Scientist: The target is a SAV-6107-like HEPN domain-containing protein from an unclassified Kitasatospora, possibly just one domain of it. The binder is a nanobody, numbered sequentially along its chain.

Target: MGVDDESAGRLPVVAAGEQLRMTAQEARQRIAADLRRWGAPTLLQPSTDRLAEACAALALTGLHLGLPPDAVTFLHECRDWLDTAADLELAGADPDQPLKALHRVCGALRASTALLEGRR

Starting nanobody: QVQLQESGGGLVQAGGSLRLSCAASGSIESKYSMTWYRQAPGKQREWVATMKDNGIINYASSVEGRFTLSRDNAKNTVYLQMNSLKPEDTAVYYCNLRRNKVNYWGQGTQVTVSS

The two are predicted to dock like this:
């Protein structure tokens, strides 16, 4: 499985407000799958806080692995939204609140992962 | 360690406003979340709103549009501005700070909204 490391395009900025019909578990699983494409290890039962940690780890090593600075910024934004969702889950917030943050990350990360893998 | 003190509660007529304060003793400059809860007599504690240190704020649907969280970092204080108050907002309001996986609680402040 060769990944073309000549991807040069700027990764897209996370768009707000997308509405998805996924459950929280489905959203977390899709986020985990996309993060694996970025080089994160497999997360067997991805909790929101572990996904945030994975984004932070990828961002921390991203400059050393040749990711462009805007990809690193994007991963930090994903981490921030995942941290927010995790805190809302722990706070006992209305379930739609952490779910909105998960959906935002899920959509933005899917688009950015497609760009990362589709460029030569 | 962090200690929290709520203030600003009281009696107000329906349609009125109150501003609650949650003052923290000690540093809260690292990653944190600050949450307001409320508990009416005979009911379970209800989530009201959460503010992250990065500025992201979420509100319960029952208060969105009427309540606003803000902070004053110089005073280590988070405020809950409550406008258009209704009798169903009557409760003891508690602030919670979660930092480094530790929860800190205030003692609560009573809000009573008369019709």
């Amino acid at each position: 499985m060769g990944v073309d490391d000549e991807s040069a395009g700027r990764l897209p900025v996370v768009a707000a407000g997308e509405q998805l019909r996924m459950t929280a578990q489905e959203a977390r699983q899709r986020i985990a799958a996309d993060l694996r494409r970025w080089g994160a290890p497999t997360l067997l039962q991805p909790s929101t806080d572990r996904l945030a940690e994975a984004c932070a780890a990828l961002a921390l090593t991203g400059l050393h692995l040749g990711l462009p600075p805007d990809a690193v910024t994007f991963l930090h934004e994903c981490r921030d939204w995942l941290d927010t969702a995790a805190d809302l889950e722990l706070a006992g917030a209305d379930p739609d609140q952490p779910l909105k943050a998960l959906h935002r990350v899920c959509g933005a990360l899917r688009a950015s992962t497609a760009l990362l893998e589709g460029r030569r | 360690q962090v200690q929290l003190q709520e203030s600003g509660g009281g009696l107000v007529q329906a349609g009125g406003s109150l501003r609650l304060s949650c003052a923290a003793s000690g540093s809260i400059e690292s990653k944190y979340s600050m949450t307001w809860y409320r508990q009416a007599p005979g009911k379970q504690r209800e989530w009201v709103a959460t503010m992250k240190d990065n500025g992201i704020i979420n509100y319960a649907s029952s208060v969105e549009g009427r309540f606003t969280l803000s902070r004053d970092n110089a005073k280590n204080t988070v405020y809950l501005q409550m406008n258009s108050l209704k009798p169903e907002d009557t409760a003891v309001y508690y602030c919670n700070l979660r930092r480094n996986k530790v929860n800190y609680w205030g003692q609560g402040t009573q809000v009573t909204v008369s019709s």

What is the site like?

Colleague: It is mostly helical. The target's acidic D83 and D87 lie among W81, T84, L88, L90 and A91, followed by a loop from G92 to D94 and then Q97. The structures are models, and every statement about binding is a prediction from the modeled interface, not a measurement.

Scientist: The first step combines I56V in CDR2 with R98F in CDR3. What happens?

Colleague: The pair is predicted to diminish binding sharply. Originally, the binder's I56 rests against the target's W81 and T84, and its R98 against the target's L90. The variant has no reliable placement, and the effects of the two swaps cannot be separated.

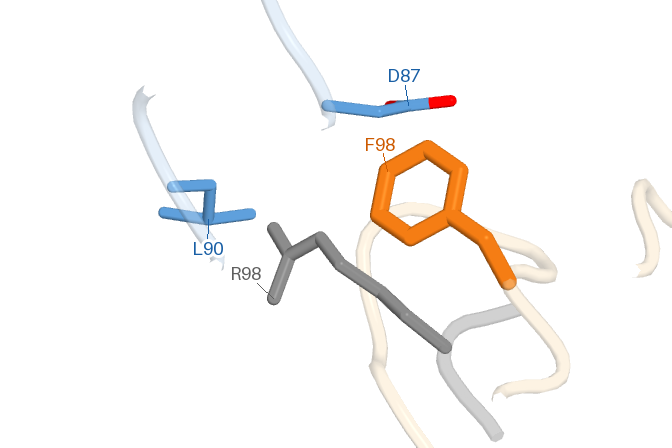
R98F near the target's D87 and L90, with the old side chain gray, the new one orange and target residues blue. The close-ups each come from a single predicted structure, whose polar contacts are dashed; a bond that most other predictions lack is treated as absent in the text.

Scientist: What about R98Y alone?

Colleague: Predicted affinity decreases greatly. Arginine lies against the target's L90, whereas tyrosine leaves the binding mode uncertain. A rigid ring may fit poorly where a flexible chain sat.

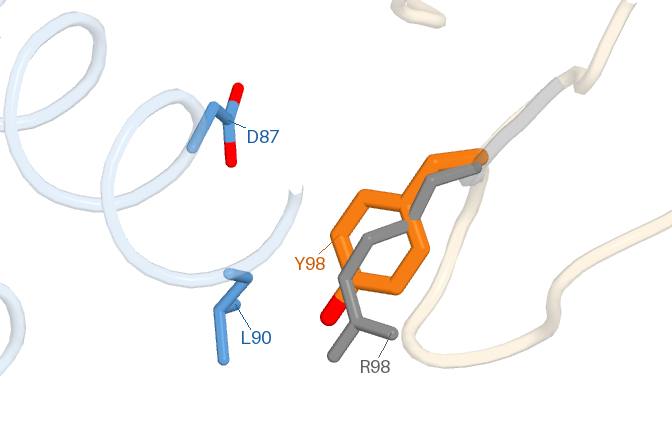
R98Y laid onto the earlier pose, with the target's D87 and L90.

Scientist: And T50W, in CDR2?

Colleague: That is expected to be a much weaker binder. The small threonine sits against the target's L88, and with tryptophan no dependable pose emerges. There is probably too little room for so large a side chain.

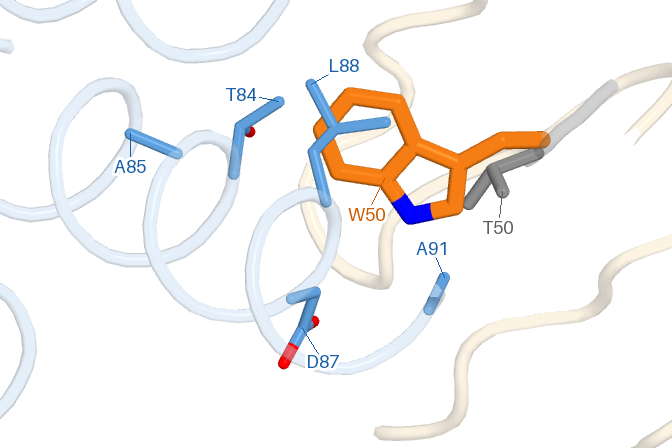
T50W laid onto the earlier pose, with the target's T84, A85, D87, L88 and A91.

Scientist: How does S33H in CDR1 fare?

Colleague: Predicted binding is reduced. Serine contacts the target's D87. Histidine could in principle hydrogen-bond to an aspartate, but the variant settles into no clear position, so its ring may be awkward here.

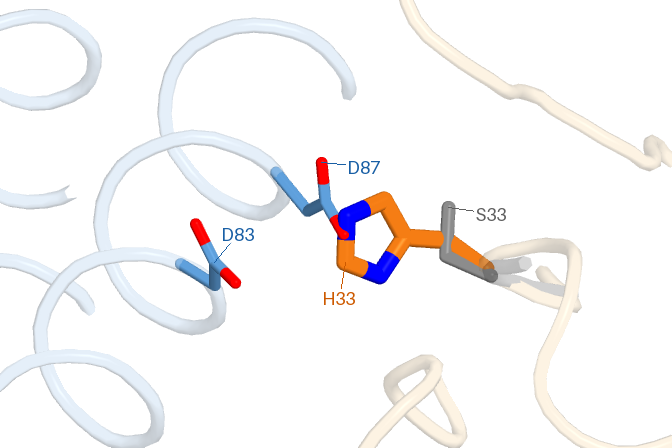
S33H laid onto the earlier pose, with the target's D83 and D87.

Scientist: Suppose K52D in CDR2 comes together with R98M?

Colleague: The variant is predicted to bind far more weakly. The binder's K52 lies along the target's D83, T84 and D87, forming a salt bridge with D87. Aspartate would face those acids with a like charge, a plausible cause. But the arginine beside the target's L90 changes too, and no trustworthy pose assigns the blame.

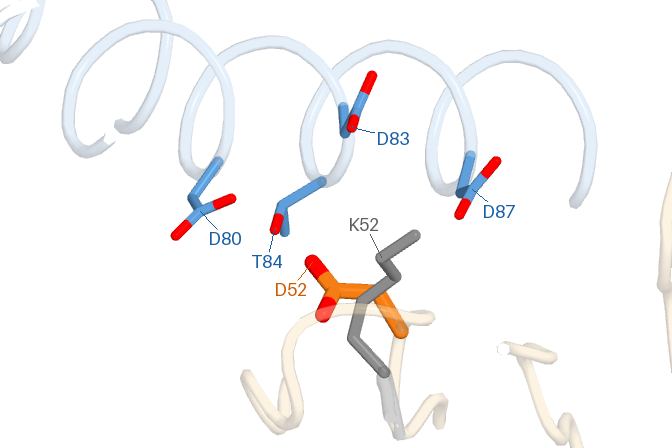
K52D laid onto the earlier pose, with the target's D80, D83, T84 and D87.

Scientist: What do T35I in CDR1 and I56T do together?

Colleague: Predicted affinity decreases steeply. The binder's T35 only grazes the target's A91, while its I56 meets the target's W81 and T84. Added bulk at 35 or lost hydrophobic surface at 56 could be responsible; the variant's placement is too uncertain to tell.

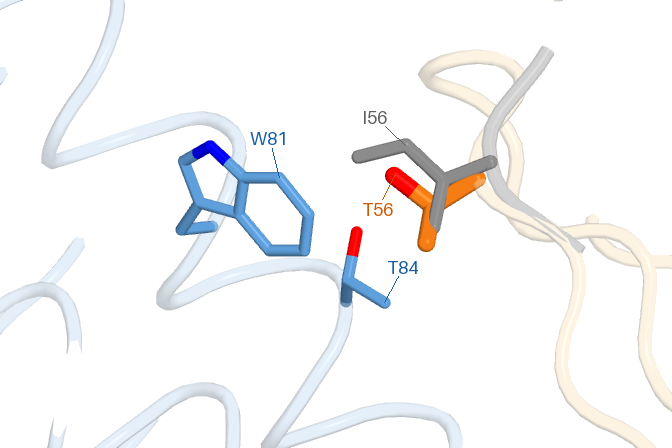
I56T laid onto the earlier pose, with the target's W81 and T84.

Scientist: What about R98H?

Colleague: It is predicted to diminish binding. Histidine is shorter and usually neutral, and it offers no convincing pose to replace the one with arginine on the target's L90. This ring, too, may be a poor fit.

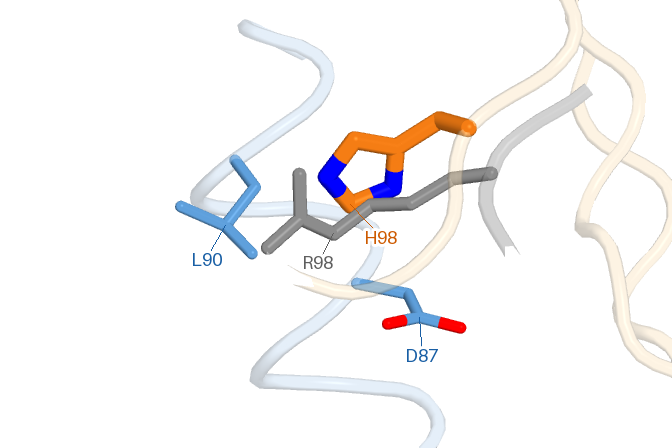
R98H with the target's D87 and L90.

Scientist: And Y59L, in CDR2?

Colleague: Predicted binding is essentially unchanged. Tyrosine and leucine both just brush the target's Q97, suggesting that the ring contributes little. The starting design remains the running best.

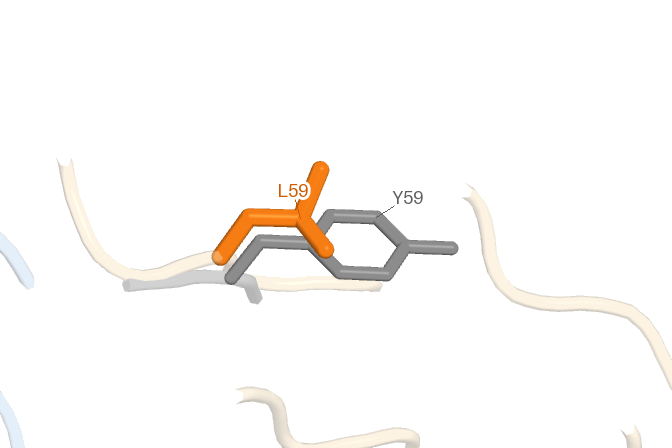
Y59L, with no target residue close enough to be drawn.

Scientist: What comes of pairing S33I with R98N?

Colleague: The pair is predicted to boost binding, and becomes the running best. Isoleucine keeps serine's contact with the target's D87, while asparagine touches the target's L90 more lightly than arginine did. The binder's K52 gains a hydrogen bond to the target's T84, although its I56 leaves T84 and its S61 loses a backbone hydrogen bond to the target's D94. The interface may sit better overall, but neither swap can be credited alone.

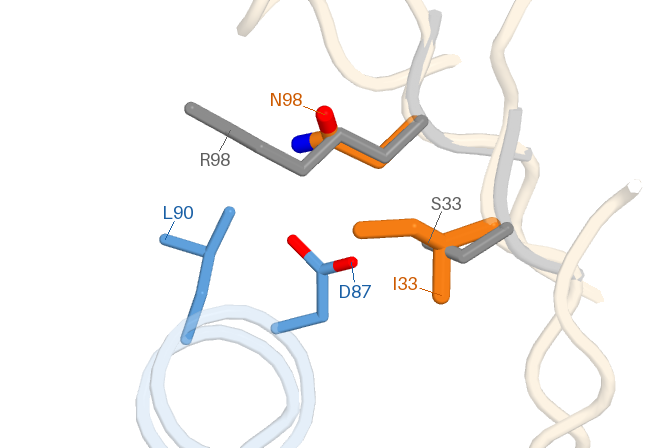
S33I and R98N with the target's D87 and L90, the old binder laid onto the new pose.

Scientist: From that design, what does Y59R do?

Colleague: Predicted binding is greatly reduced. The nanobody adopts a different pose, with arginine skimming the target's K100 where tyrosine skimmed Q97. Since leucine is tolerated, the trouble may be the added positive charge, though such faint contacts leave that uncertain.

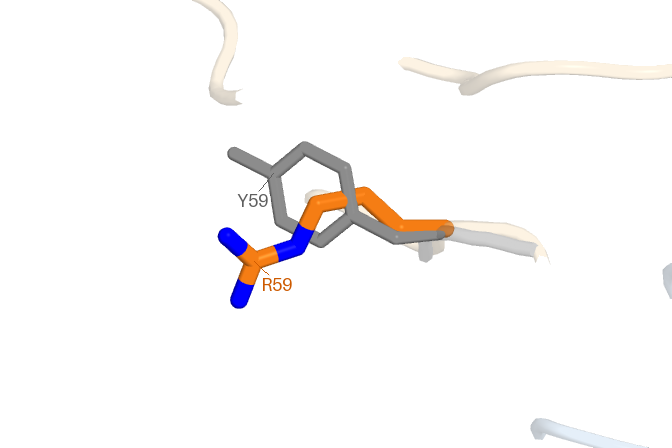
Y59R, the old binder laid onto the new pose, with no target residue close enough to be drawn.

Scientist: How about N54Y in CDR2?

Colleague: It is expected to be a weaker binder. Asparagine has no consistent partner on the target, and tyrosine makes only a glancing contact with the target's D80. These contacts do not explain the decline.

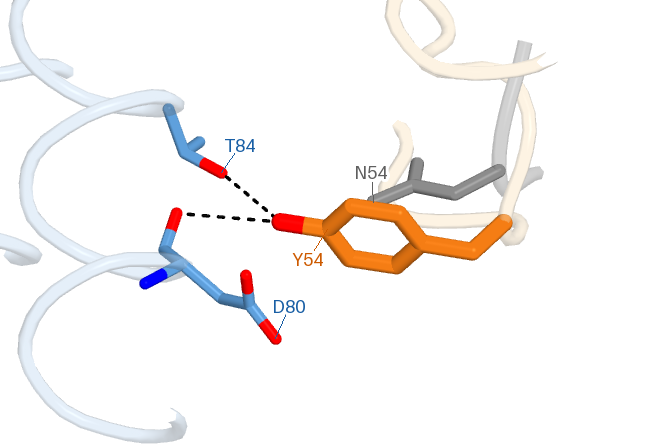
N54Y with the target's D80 and T84.

Scientist: What if the running best takes N98S?

Colleague: Predicted affinity decreases sharply. Asparagine only brushes the target's L90, yet with serine the nanobody has no well-defined position. Being small and polar is evidently not enough here.

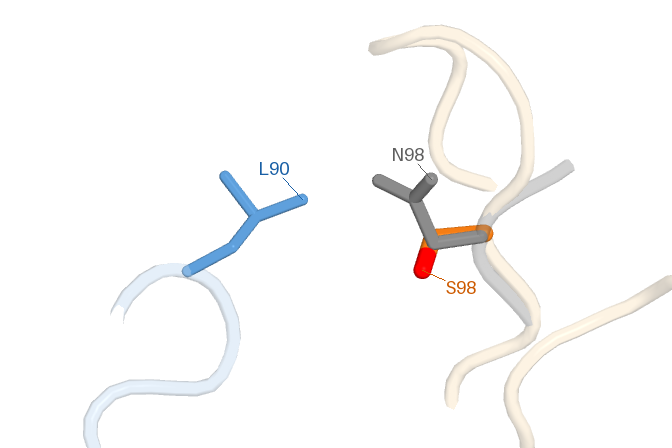
N98S laid onto the earlier pose, with the target's L90.

Scientist: And N98T?

Colleague: That is predicted to bind much more weakly. Threonine keeps no steady hold on the target, the pose shifts, and the binder's framework Y37 stops nestling against the target's A91. Asparagine's particular shape or amide may help seat the nanobody, although its light contact with the target's L90 does not show how.

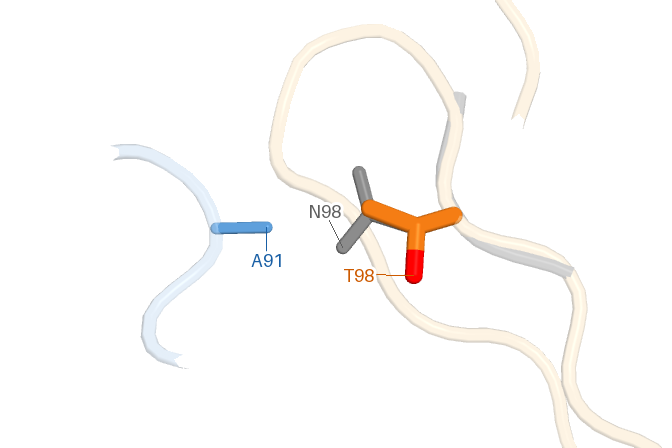
N98T with the target's A91, the old binder laid onto the new pose.

Scientist: What does N58F do in CDR2?

Colleague: Predicted binding is improved, making this the running best. Asparagine touched the target's L88 and hydrogen-bonded to Q97. Phenylalanine gives up that bond but covers both T84 and L88, whose nonpolar surfaces probably suit a ring. Elsewhere, the binder's N98 settles against the target's L90 and its CDR3 K101 forms a salt bridge with the target's D49, while its T50 loses contact with L88.

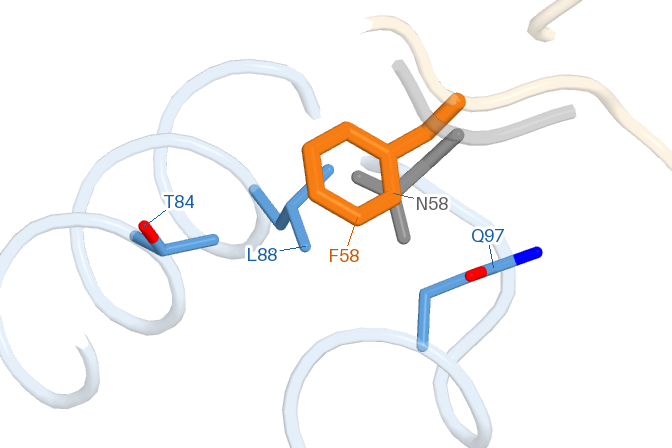
N58F with the target's T84, L88 and Q97.

Scientist: What happens with T35F on top of that?

Colleague: It is predicted to diminish binding severely. Phenylalanine presses on the target's D87 and A91, where threonine merely grazed A91. New contacts appear, including a salt bridge from the binder's K31 to the target's D80. However, the binder's K52 loses its bridge to D87, and its W47 and N98 leave the target's G92 and L90, respectively. The ring seems to gain contact by displacing more useful interactions.

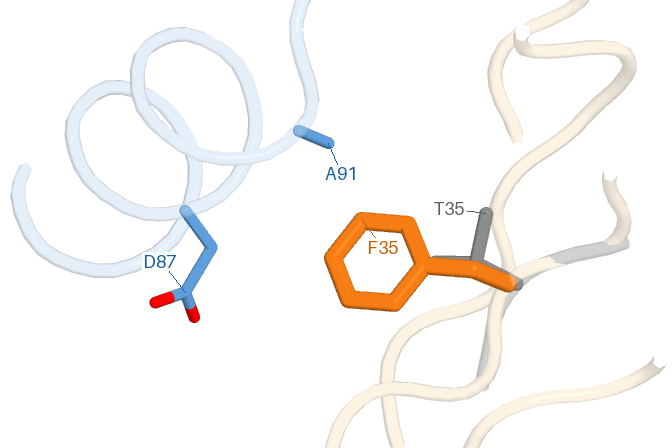
T35F with the target's D87 and A91, the old binder laid onto the new pose.

Scientist: And I56M?

Colleague: Predicted affinity increases, and this becomes the running best. Isoleucine no longer has a steady contact at this stage, whereas methionine lies against the target's W81. Its longer, flexible chain probably bridges the gap, and sulfur-containing side chains often pair well with aromatic rings.

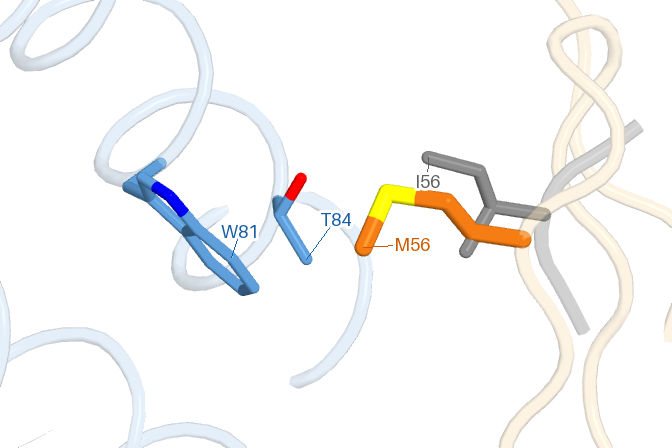
I56M with the target's W81 and T84.

Scientist: What does F58L do to that design?

Colleague: The result is expected to be a far weaker binder. The pose shifts, and leucine meets the target's W81, K100 and A101 instead of T84 and L88. The binder's Y37 trades its packing and hydrogen bond at the target's A91 for a hydrogen bond to Q97, and its K31 loses a salt bridge with the target's D83. Hydrophobicity alone seems insufficient; the broad, flat ring may help hold the nanobody in register.

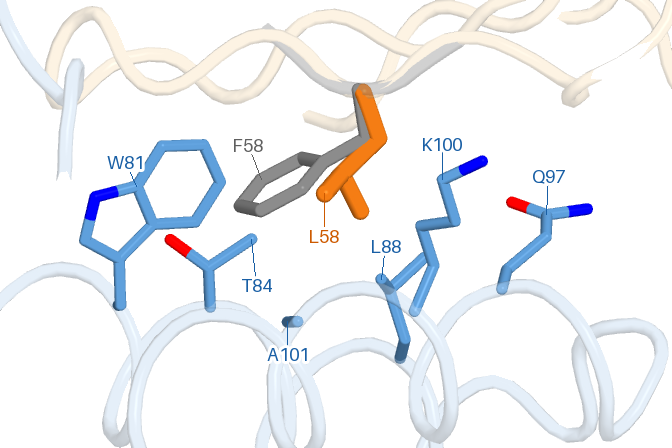
F58L with the target's W81, T84, L88, Q97, K100 and A101, the old binder laid onto the new pose.

Scientist: How does T35K fare?

Colleague: Predicted binding is much reduced. Where threonine brushed the target's A91, lysine forms a salt bridge with D87, but the pose moves. The binder's Y37 loses its hydrogen bond to the A91 backbone, and its W47 leaves the target's G92. Its K31 switches from the target's D83 to D80, coming near the like-charged R79. As with phenylalanine, a larger side chain here appears to disturb the surrounding fit.

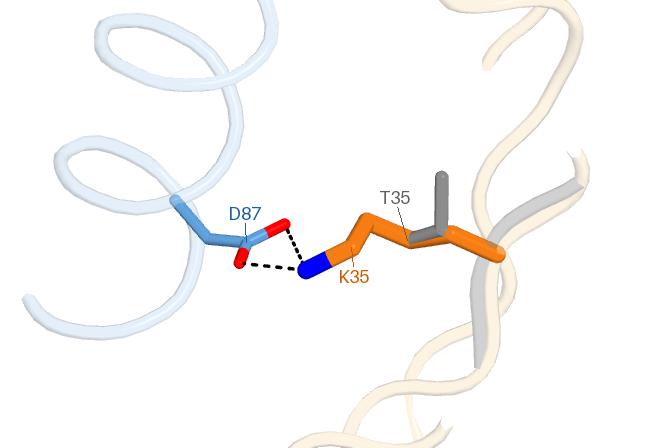
T35K with the target's D87, the old binder laid onto the new pose.

Scientist: Which design is best overall?

Colleague: The one carrying S33I, I56M, N58F and R98N. It is predicted to bind far more tightly than the start, with a confidently modeled interface.

Final nanobody: QVQLQESGGGLVQAGGSLRLSCAASGSIESKYIMTWYRQAPGKQREWVATMKDNGMIFYASSVEGRFTLSRDNAKNTVYLQMNSLKPEDTAVYYCNLNRNKVNYWGQGTQVTVSS

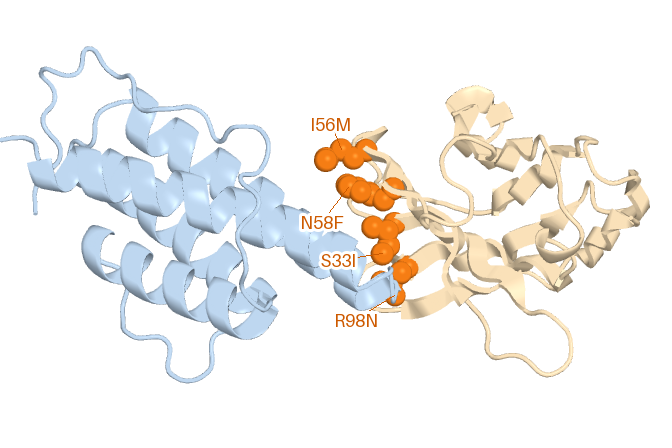
The whole final complex, with the target pale blue, the binder pale orange and side chains that differ from the start as orange spheres.

Scientist: So what does this target want from a binder?

Colleague: The predictions favor lysines facing its acids: the binder's K31, K52 and K101 pair with the target's D83, D87 and D49, respectively. They also favor nonpolar cover, with flexible M56 on the target's W81 and aromatic F58 on its T84 and L88.

The binder's framework aromatics, never swapped here, hold the loop region: Y37 packs against the target's A91 and hydrogen-bonds to its backbone, while W47 spans G92 to D94 and Q97. The binder's I33 and N98, introduced together, meet the target's D87 and L90, and asparagine is preferred to serine or threonine at 98.

On the binder, the predictions argue against larger side chains at 35, tryptophan at 50, histidine at 33, tyrosine at 54, leucine at 58, arginine at 59 and rings at 98, and probably against an acid at 52. A new contact, even a salt bridge, tends to be a poor trade when it disrupts the existing fit along the helix and loop.